# Reshaping a nanobody against MftB

The target is the bacterial mycofactocin biosynthesis chaperone MftB.

Target sequence: MRSESVCLLNEGVQVRSERFGLLFYDYRGPRLYFLPTKDLIKDHFFNGKHTVSNLIEYICAKHREWPCLMVKKWLNHALDMLEGKGLIYEQSVC

Starting nanobody: QLQLQESGPGLVKPSETLSLTCTVSGGSILSGLYLWGWIRQPPGKGLEWIGHIDVFGKTKYEPSLENRVTISVDTSKNQFSLKLSSVTAADTAVYYCARKLYDTPVDHRGQGTLVTVSS

Predicted starting complex, target first:
């Protein structure tokens, strides 16, 4: 389902990678929102060139000590939360 | 709005296992890569770090307690827990659950629950 989707920033939203996560600026609000992701999600993920499944595979390969099912669960929750806040939207690439 | 609430027995017999649960409300354990931890304050002493767990299940414990402590997380119930085995009177303390971001100070803490170890 979501695994074959890309994530894009909504209009008026910018994102920047920070040391412990991602900082979203929403000029429509205005508001700031920080998502603590360490270095697992780069700000350029939201340019739509990589699918959610690509990111899951990357994280799980980099962190083989983590259960990949939990990585997927965490990432889907994080993306759902960003979407619910109106910061991103997903687009199927099938 | 994130709230943490400790629950569990307030009285534990020596040599038995202290067991506490922290219920997280107003936010999800899955909301970010935080550390979920336990601290305690024995009578007349300062705060003492016990250990923490991340969302992926990786733990780190205070070395002096490592052989007796288990911290676990249940993301489906939005809870994490502490088990401390073979307790003695020295384990009597107010126990707090807490959230922190890596090397930063605790940003949310529960009200605390007194656990007394009594023979």
């Amino acid at each position: 389902m979501r695994s074959e989707s890309v994530c894009l920033l909504n209009e008026g939203v910018q994102v920047r990678s920070e040391r412990f996560g991602l900082l979203f600026y929403d000029y429509r609000g205005p508001r700031l929102y920080f998502l603590p992701t360490k270095d697992l999600i780069k700000d350029h993920f939201f340019n739509g060139k990589h699918t959610v499944s690509n990111l899951i595979e990357y994280i799980c390969a980099k962190h083989r000590e983590w259960p990949c099912l939990m990585v997927k669960k965490w990432l889907n929750h994080a993306l759902d939360m960003l979407e619910g806040k109106g910061l991103i939207y997903e687009q199927s690439v099938c | 709005q994130l709230q943490l609430q400790e629950s569990g027995p307030g009285l534990v017999k020596p040599s038995e296992t202290l067991s506490l649960t922290c219920t997280v409300s107003g936010g999800s354990i899955l909301s970010g890569l935080y550390l979920w931890g336990w601290i305690r304050q024995p009578p007349g002493k300062g705060l003492e770090w016990i250990g923490h767990i991340d969302v992926f299940g990786k733990t780190k414990y205070e070395p002096s307690l490592e052989n007796r402590v288990t911290i676990s997380v249940d993301t489906s119930k939005n809870q994490f827990s502490l088990k401390l085995s073979s307790v003695t009177a020295a384990d009597t303390a107010v126990y707090y659950c807490a959230r922190k971001l890596y090397d930063t100070p605790v940003d949310h803490r529960g009200q605390g629950t007194l656990v007394t170890v009594s023979s």

All structures and effects described here come from computation, and none has been measured in an experiment.

## 1. L30P and S31L

The first mutant changes CDR1 with L30P and S31L (numbering is sequential along each chain), and predicted affinity falls sharply. In the starting design, binder L30 lies against K73, W74 and H77 on a target helix, while S31 meets M81 farther along it. The mutant cannot be placed reliably on the target, so there are no new contacts to inspect. Proline restricts the backbone and may distort the loop, although this pair does not separate the two substitutions. The starting design remains the template.

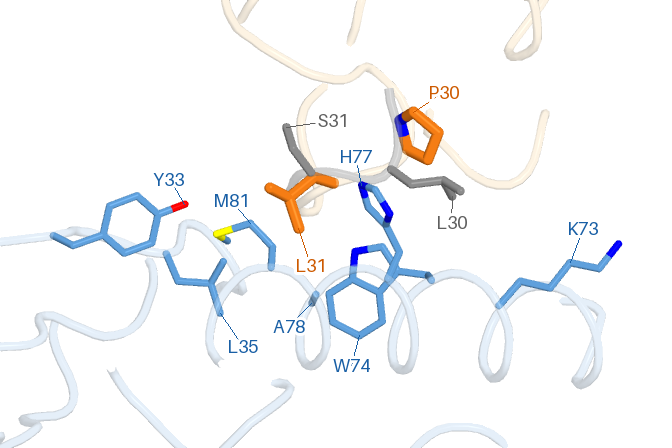
L30P and S31L near target K73, W74, H77 and M81, with old side chains in gray, new ones in orange and target residues in blue. Dashes in these pictures mark polar contacts in a single prediction; some don't hold up in repeat predictions, and the text doesn't count them.

## 2. L101G and D103R

In CDR3, the combination of L101G and D103R is predicted to be harmful. Binder L101 rests on target F20, a contact that glycine has no side chain to make. D103 has no regular partner, and the arginine replacing it reaches F20 but brings a positive charge close to target R19. Binder Y102 also loses its hold on F20. Lost hydrophobic contact and charge repulsion probably outweigh a new hydrogen bond from binder S31 to target H77. The template is unchanged.

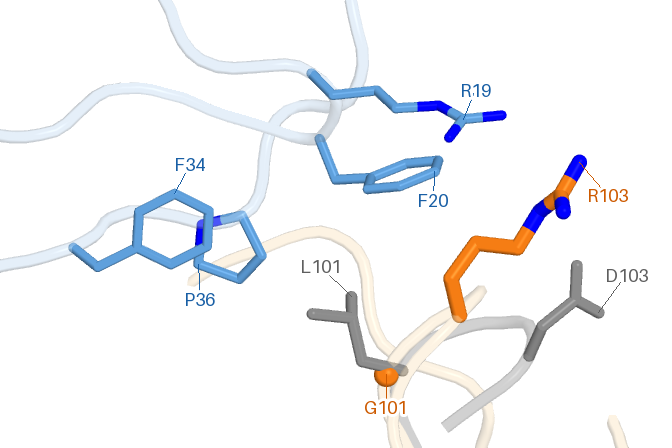
L101G and D103R beside target R19, F20, F34 and P36.

## 3. F56H and Y102W

Predicted affinity is much lower with F56H and Y102W. In the template, F56 of CDR2 sits among target W66, M70, V71 and W74, and Y102 leans on target F20 and K38. Histidine is more polar than that hydrophobic cluster seems to call for, and tryptophan may be awkwardly large at 102. With no dependable model of the mutant complex, both explanations are guesses. Neither substitution is kept.

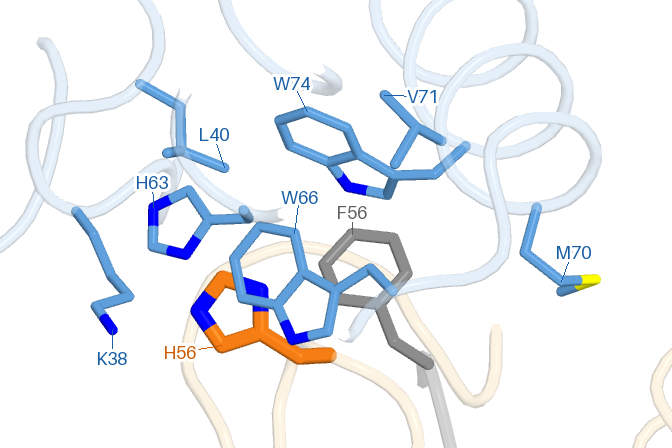
F56H laid onto the template's pose, among target W66, M70, V71 and W74.

## 4. L30M and S31L

Pairing L30M with S31L is predicted to be harmless, with no real gain. Methionine covers target K73, W74 and H77 just as leucine does. Binder L31 keeps target M81 and extends to L35 and H77, and the backbone of binder G32 gains a hydrogen bond to target W74. These additions bring no clear benefit, so the template stays. Because S31L is tolerated here, proline becomes the likelier cause of the loss in the first mutant.

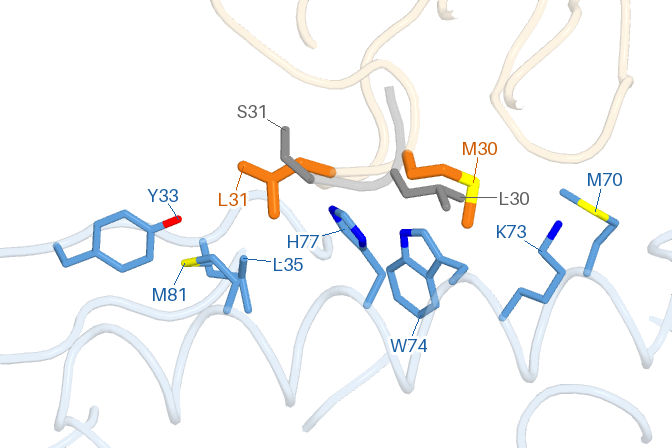
L30M and S31L with target L35, K73, W74, H77 and M81.

## 5. Y102E and D103Y

With Y102E and D103Y, predicted affinity rises. The aromatic and acidic residues of this CDR3 segment effectively trade places. Where Y102 simply lies against target F20 and K38, E102 forms a salt bridge with K38. Position 103, previously unengaged, now supplies a tyrosine to cover F20. Each target residue thus appears to get a chemically suitable partner, though the gain cannot be divided between the substitutions. This mutant becomes the template.

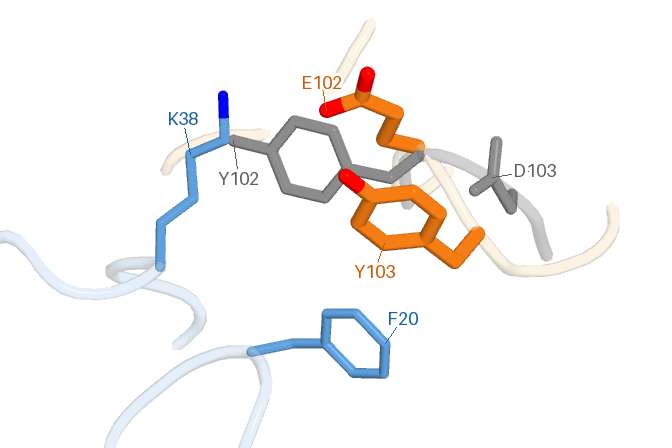
Y102E and D103Y next to target F20 and K38.

## 6. L33I and Y103I

L33I and Y103I together leave predicted affinity about where it is. Binder L33 makes a main-chain hydrogen bond with the backbone of target P36 and nestles against T37, K38, L40 and W74. Isoleucine preserves all of this and adds some packing against P36. At 103, isoleucine touches target F20 as tyrosine does, which suggests that this contact needs no aromatic ring. The template keeps L33 and Y103.

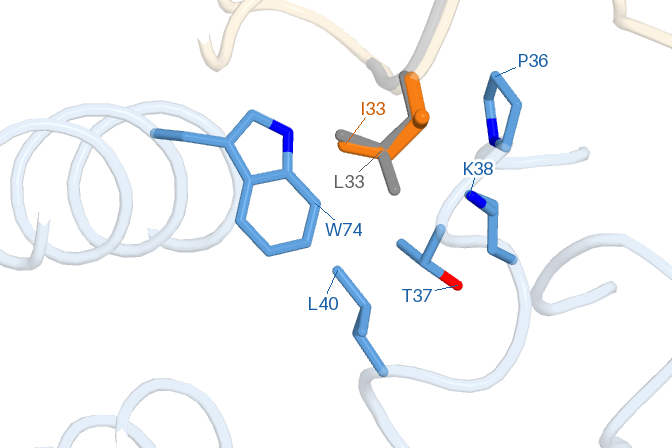
L33I among target P36, T37, K38, L40 and W74.

## 7. D54M and K58E

The next mutant carries D54M and K58E in CDR2, and predicted affinity rises substantially. Neither D54 nor K58 engages the target consistently, whereas both replacements settle against target W66, and E58 also forms a hydrogen bond to it. This suits a tryptophan, which offers a broad nonpolar face and an NH that can donate to a carboxylate. E58 does come near the similarly charged target E65, but any repulsion seems to be outweighed. Both substitutions join the template.

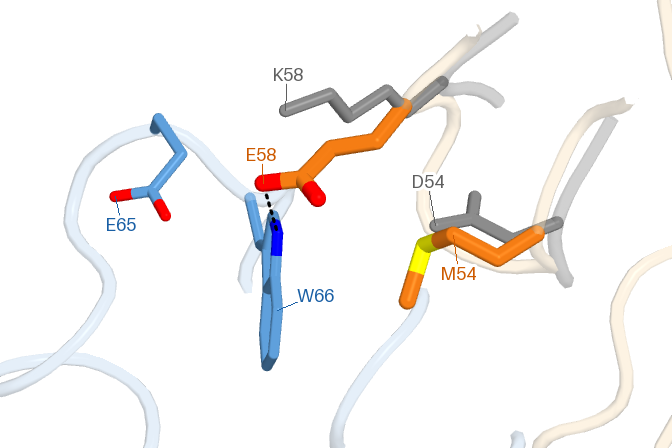
D54M and K58E beside target E65 and W66.

## 8. S31L and G32F

Combining S31L with G32F is predicted to be very harmful. In the template, S31 contacts target M81 and G32 only grazes target P36 and W74. No trustworthy binding arrangement emerges for the mutant. Since leucine at 31 is tolerated in mutant 4, suspicion falls on G32F: the ring may crowd the interface, or the loop may need the backbone freedom of glycine. The mutant is set aside.

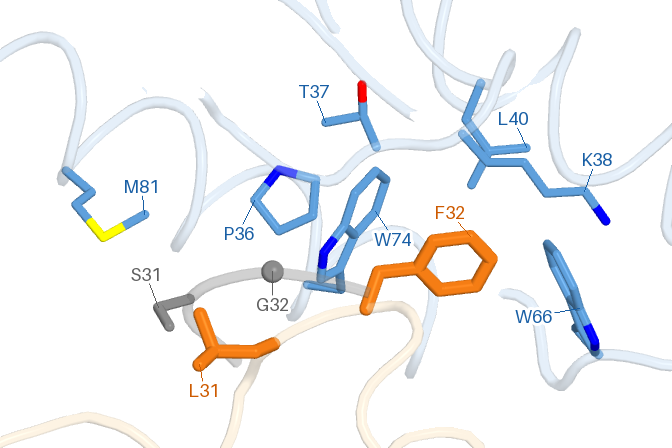
S31L and G32F near target P36, T37, W74 and M81.

## 9. S31A and E58K

Predicted affinity falls steeply with S31A and E58K. Alanine maintains the contact with target M81, and binder S28 picks up target H77. Returning 58 to lysine, however, removes both its hydrogen bond and its packing with target W66. Lysine might look like the natural partner for nearby target E65, yet it forms no lasting contact. The lost W66 interaction is the more plausible cause, and the template stands.

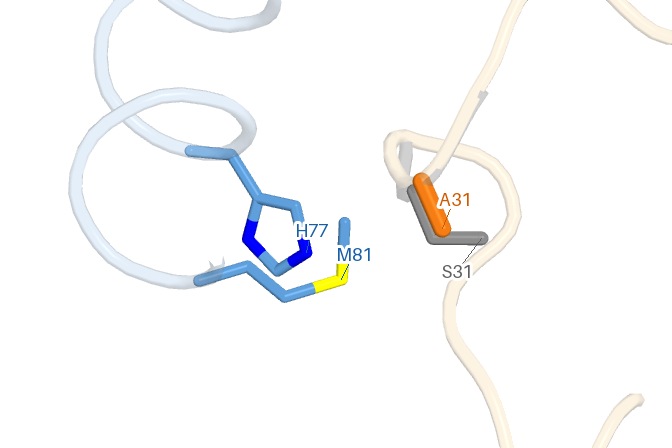
S31A with target H77 and M81.

## 10. G32R and L33K

A mutant bearing G32R and L33K has far lower predicted affinity. It replaces a glycine that sits in light contact with target P36 and W74, and a leucine that fits against target T37, K38, L40 and W74. Its position on the target is too uncertain to read contacts from. Burying positive charge next to L40 and W74, with K38 close by, would plausibly be costly, as might losing the glycine. Neither change is carried forward.

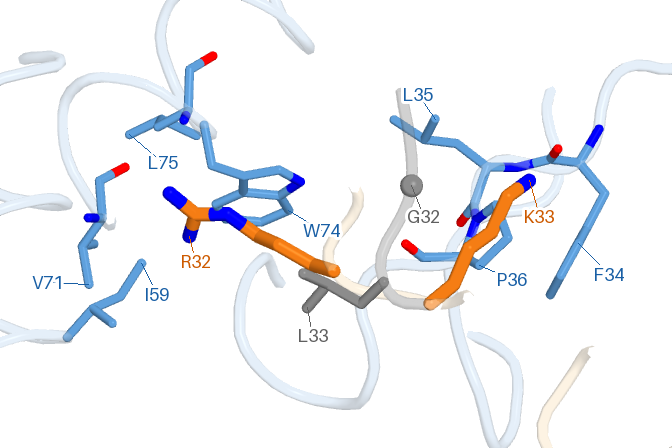
G32R and L33K superimposed on the template's pose, near target L35, P36, V71 and W74.

## 11. G32W and E58K

G32W with E58K is predicted to be strongly harmful. Unlike glycine, W32 spreads over target L35, P36, T37, A78 and M81, and its backbone hydrogen-bonds to W74. Binder L30 gains a backbone hydrogen bond to W74 too, and S28 reaches target H77. On the other side of the ledger, binder Y34 leaves target P36 and K58 gives up target W66. E58K also features in the steep fall of mutant 9, so the tryptophan's own effect is unclear, but its broad contact does not rescue the pair. The template is retained.

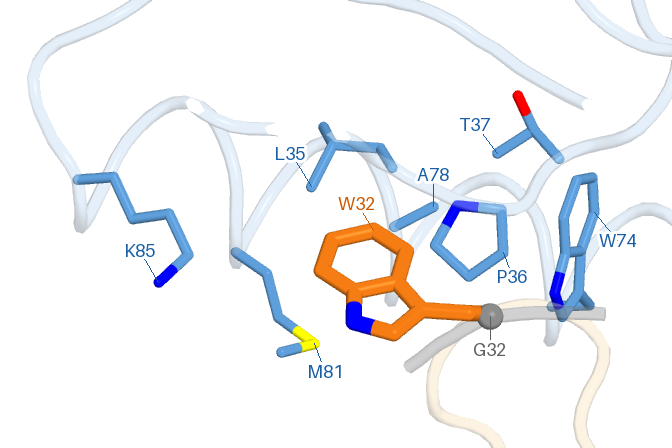
G32W among target L35, P36, T37, W74, A78 and M81.

## 12. S31A and T104Q

Predicted affinity is essentially unchanged by S31A and T104Q. A31 meets target M81 as serine does, and neither threonine nor glutamine at 104 finds a stable partner. The template stays, but the comparison is useful: S31A appears neutral, which points to E58K as the source of the loss in mutant 9.

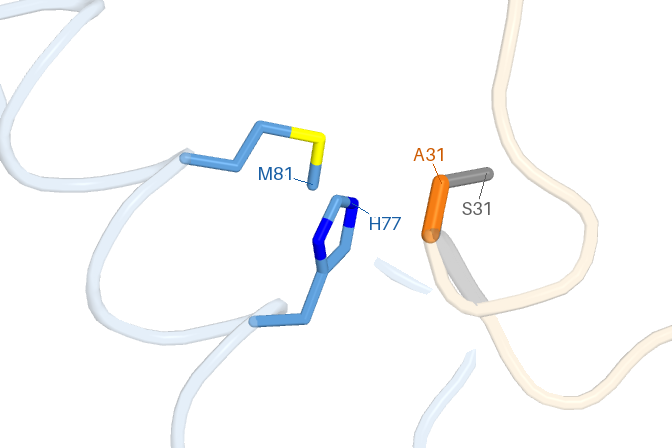
S31A alongside target H77 and M81.

## 13. Y103E and T104L

With Y103E and T104L, predicted affinity is higher. E103 keeps the tyrosine's contact with target F20 and adds a salt bridge to R19, the residue that faces a like charge in mutant 2. Leucine brings the idle position 104 onto F20. Their neighbors join in, with binder L101 picking up target F20 and F34, and E102 also touching F20. The benefit probably reflects both charge pairing and fuller enclosure of the F20 ring, in unknown shares. The pair enters the template.

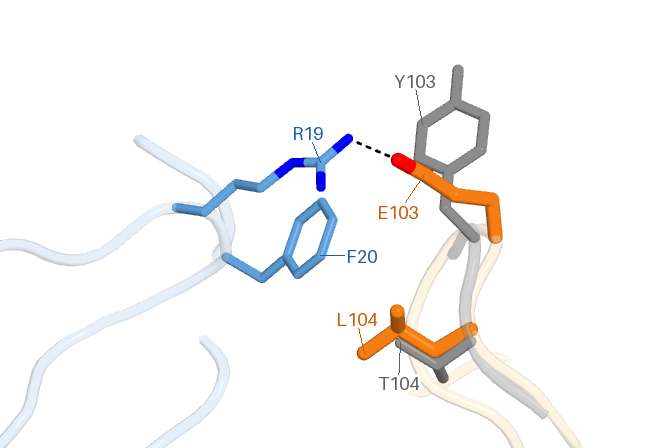
Y103E and T104L beside target R19 and F20.

## 14. L33F and F56L

Introducing L33F and F56L makes predicted affinity fall a long way. F33 retains the leucine's contacts, including the backbone hydrogen bond to target P36, and adds target W66. L56 still reaches target W66, M70, V71 and W74. Binder S31 and G32 even gain hydrogen bonds, to target H77 and W74 respectively, while L101 loses target F34. These contacts do not explain so large a fall, though moving the ring from 56 to 33 may worsen the fit. The template keeps L33 and F56.

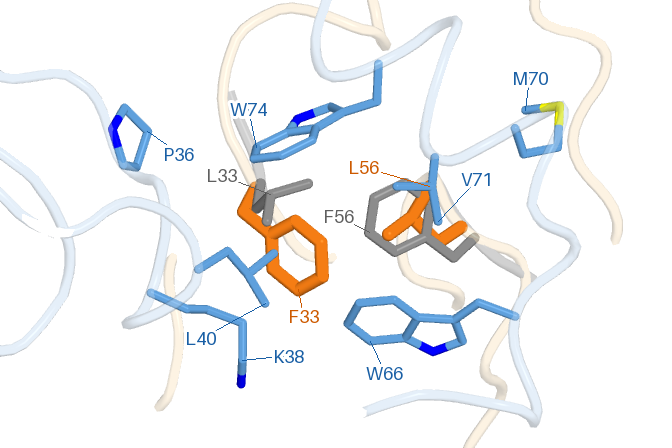
L33F and F56L with target P36, L40, W66, M70, V71 and W74.

## 15. L33F and F56V

When L33F is paired with F56V, predicted affinity is lower than the template's. F33 again adds target W66, but the short valine holds only W66 and M70, losing V71 and W74. Binder V55 now touches W74, while E58 loses its packing against W66 and L101 leaves target F34. Thinner coverage of the hydrophobic cluster could account for the loss, but not for why valine fares less badly than leucine. Both mutants contain L33F, so neither isolates position 56. The template does not change.

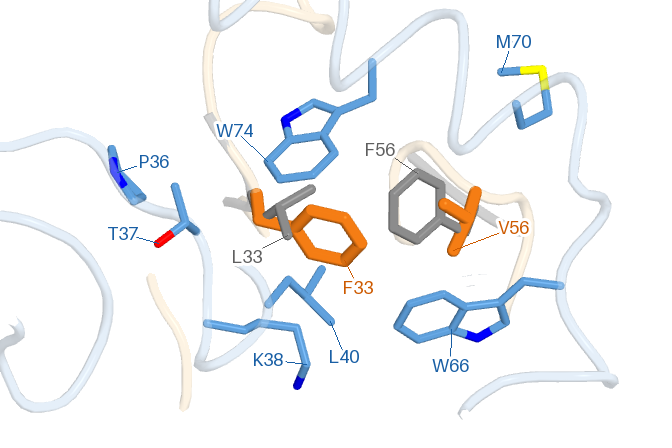
L33F and F56V near target P36, L40, W66, M70 and W74.

## 16. L30S and E102D

L30S together with E102D is predicted to be severely harmful. Leucine at 30 covers target K73, W74 and H77, whereas serine merely brushes the latter two. D102 stays on target F20 but lacks the salt bridge to K38, presumably because aspartate is a methylene shorter. Binder E103 also slips off F20. Separate parts of the interface suffer at once, and either could dominate. Both substitutions are dropped.

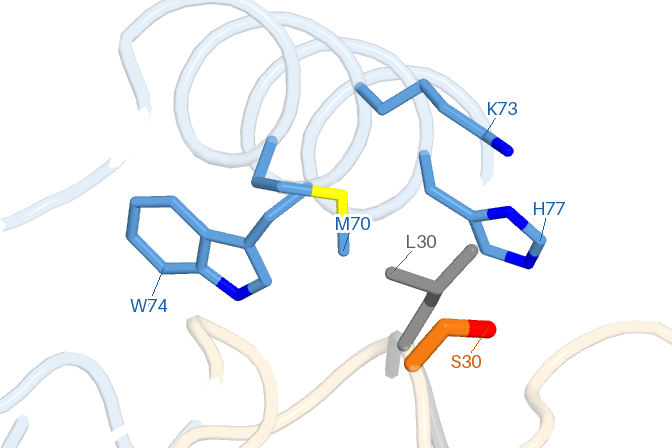
L30S beside target M70, K73, W74 and H77.

## 17. E58K and E103D

For E58K with E103D, predicted affinity falls. Lysine at 58 once more abandons target W66. D103 preserves the salt bridge to target R19 but loses the glutamate's contact with F20, and binder L101 parts from target F34. A new contact between binder T75 and target M70 apparently does not compensate. Given the other losses involving E58K, the cost of E103D itself is uncertain. The template is kept.

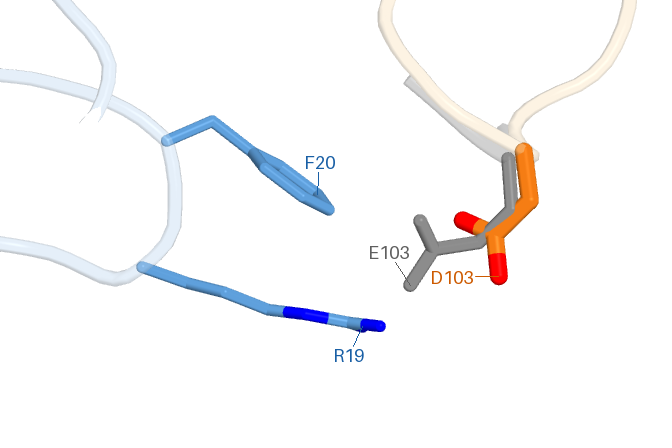
E103D next to target R19 and F20.

## The resulting design

The best design is mutant 13, which carries D54M, K58E, Y102E, D103E and T104L relative to the start. Its predicted affinity is far higher than the starting nanobody's, and its interface is modelled with confidence.

Final sequence: QLQLQESGPGLVKPSETLSLTCTVSGGSILSGLYLWGWIRQPPGKGLEWIGHIMVFGETKYEPSLENRVTISVDTSKNQFSLKLSSVTAADTAVYYCARKLEELPVDHRGQGTLVTVSS

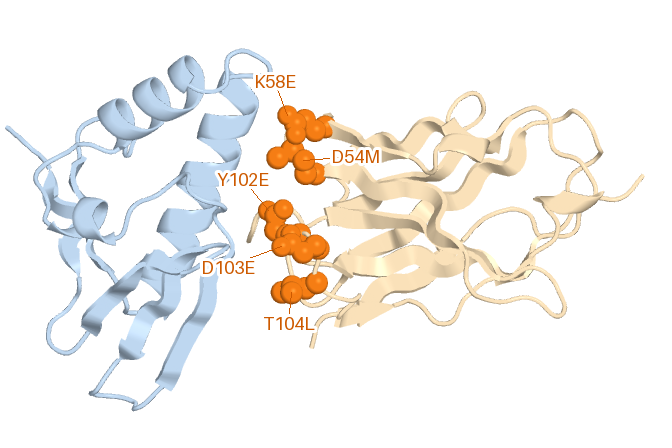
The whole final complex, with the target in pale blue, the binder in pale orange and side chains that differ from the start as orange spheres.

## What MftB wants from a binder

In CDR1, the predictions favor a sizeable nonpolar side chain at 30, leucine or methionine, against target K73, W74 and H77. Leucine or isoleucine suits position 33, whose backbone bonds to target P36. Position 31 accepts serine, alanine or leucine, while glycine is the safest choice at 32.

In CDR2, they favor phenylalanine at 56 within the cluster of target W66, M70, V71 and W74, with methionine at 54 and glutamate at 58 closing on W66. In CDR3, they favor leucines at 101 and 104 around target F20, and glutamates at 102 and 103, long enough to touch that ring while pairing with target K38 and R19 respectively.

The changes to avoid, with the caveat that all are tested in pairs, are proline or serine at 30, bulky residues at 32, positive charge at 33, 58 or 103, phenylalanine at 33, smaller or more polar residues at 56, glycine at 101, and shortening the CDR3 glutamates. Extra contacts alone do not reliably raise predicted affinity. The predicted gains come where nonpolar side chains cover the target's aromatic rings and a neighboring glutamate finds a specific polar partner.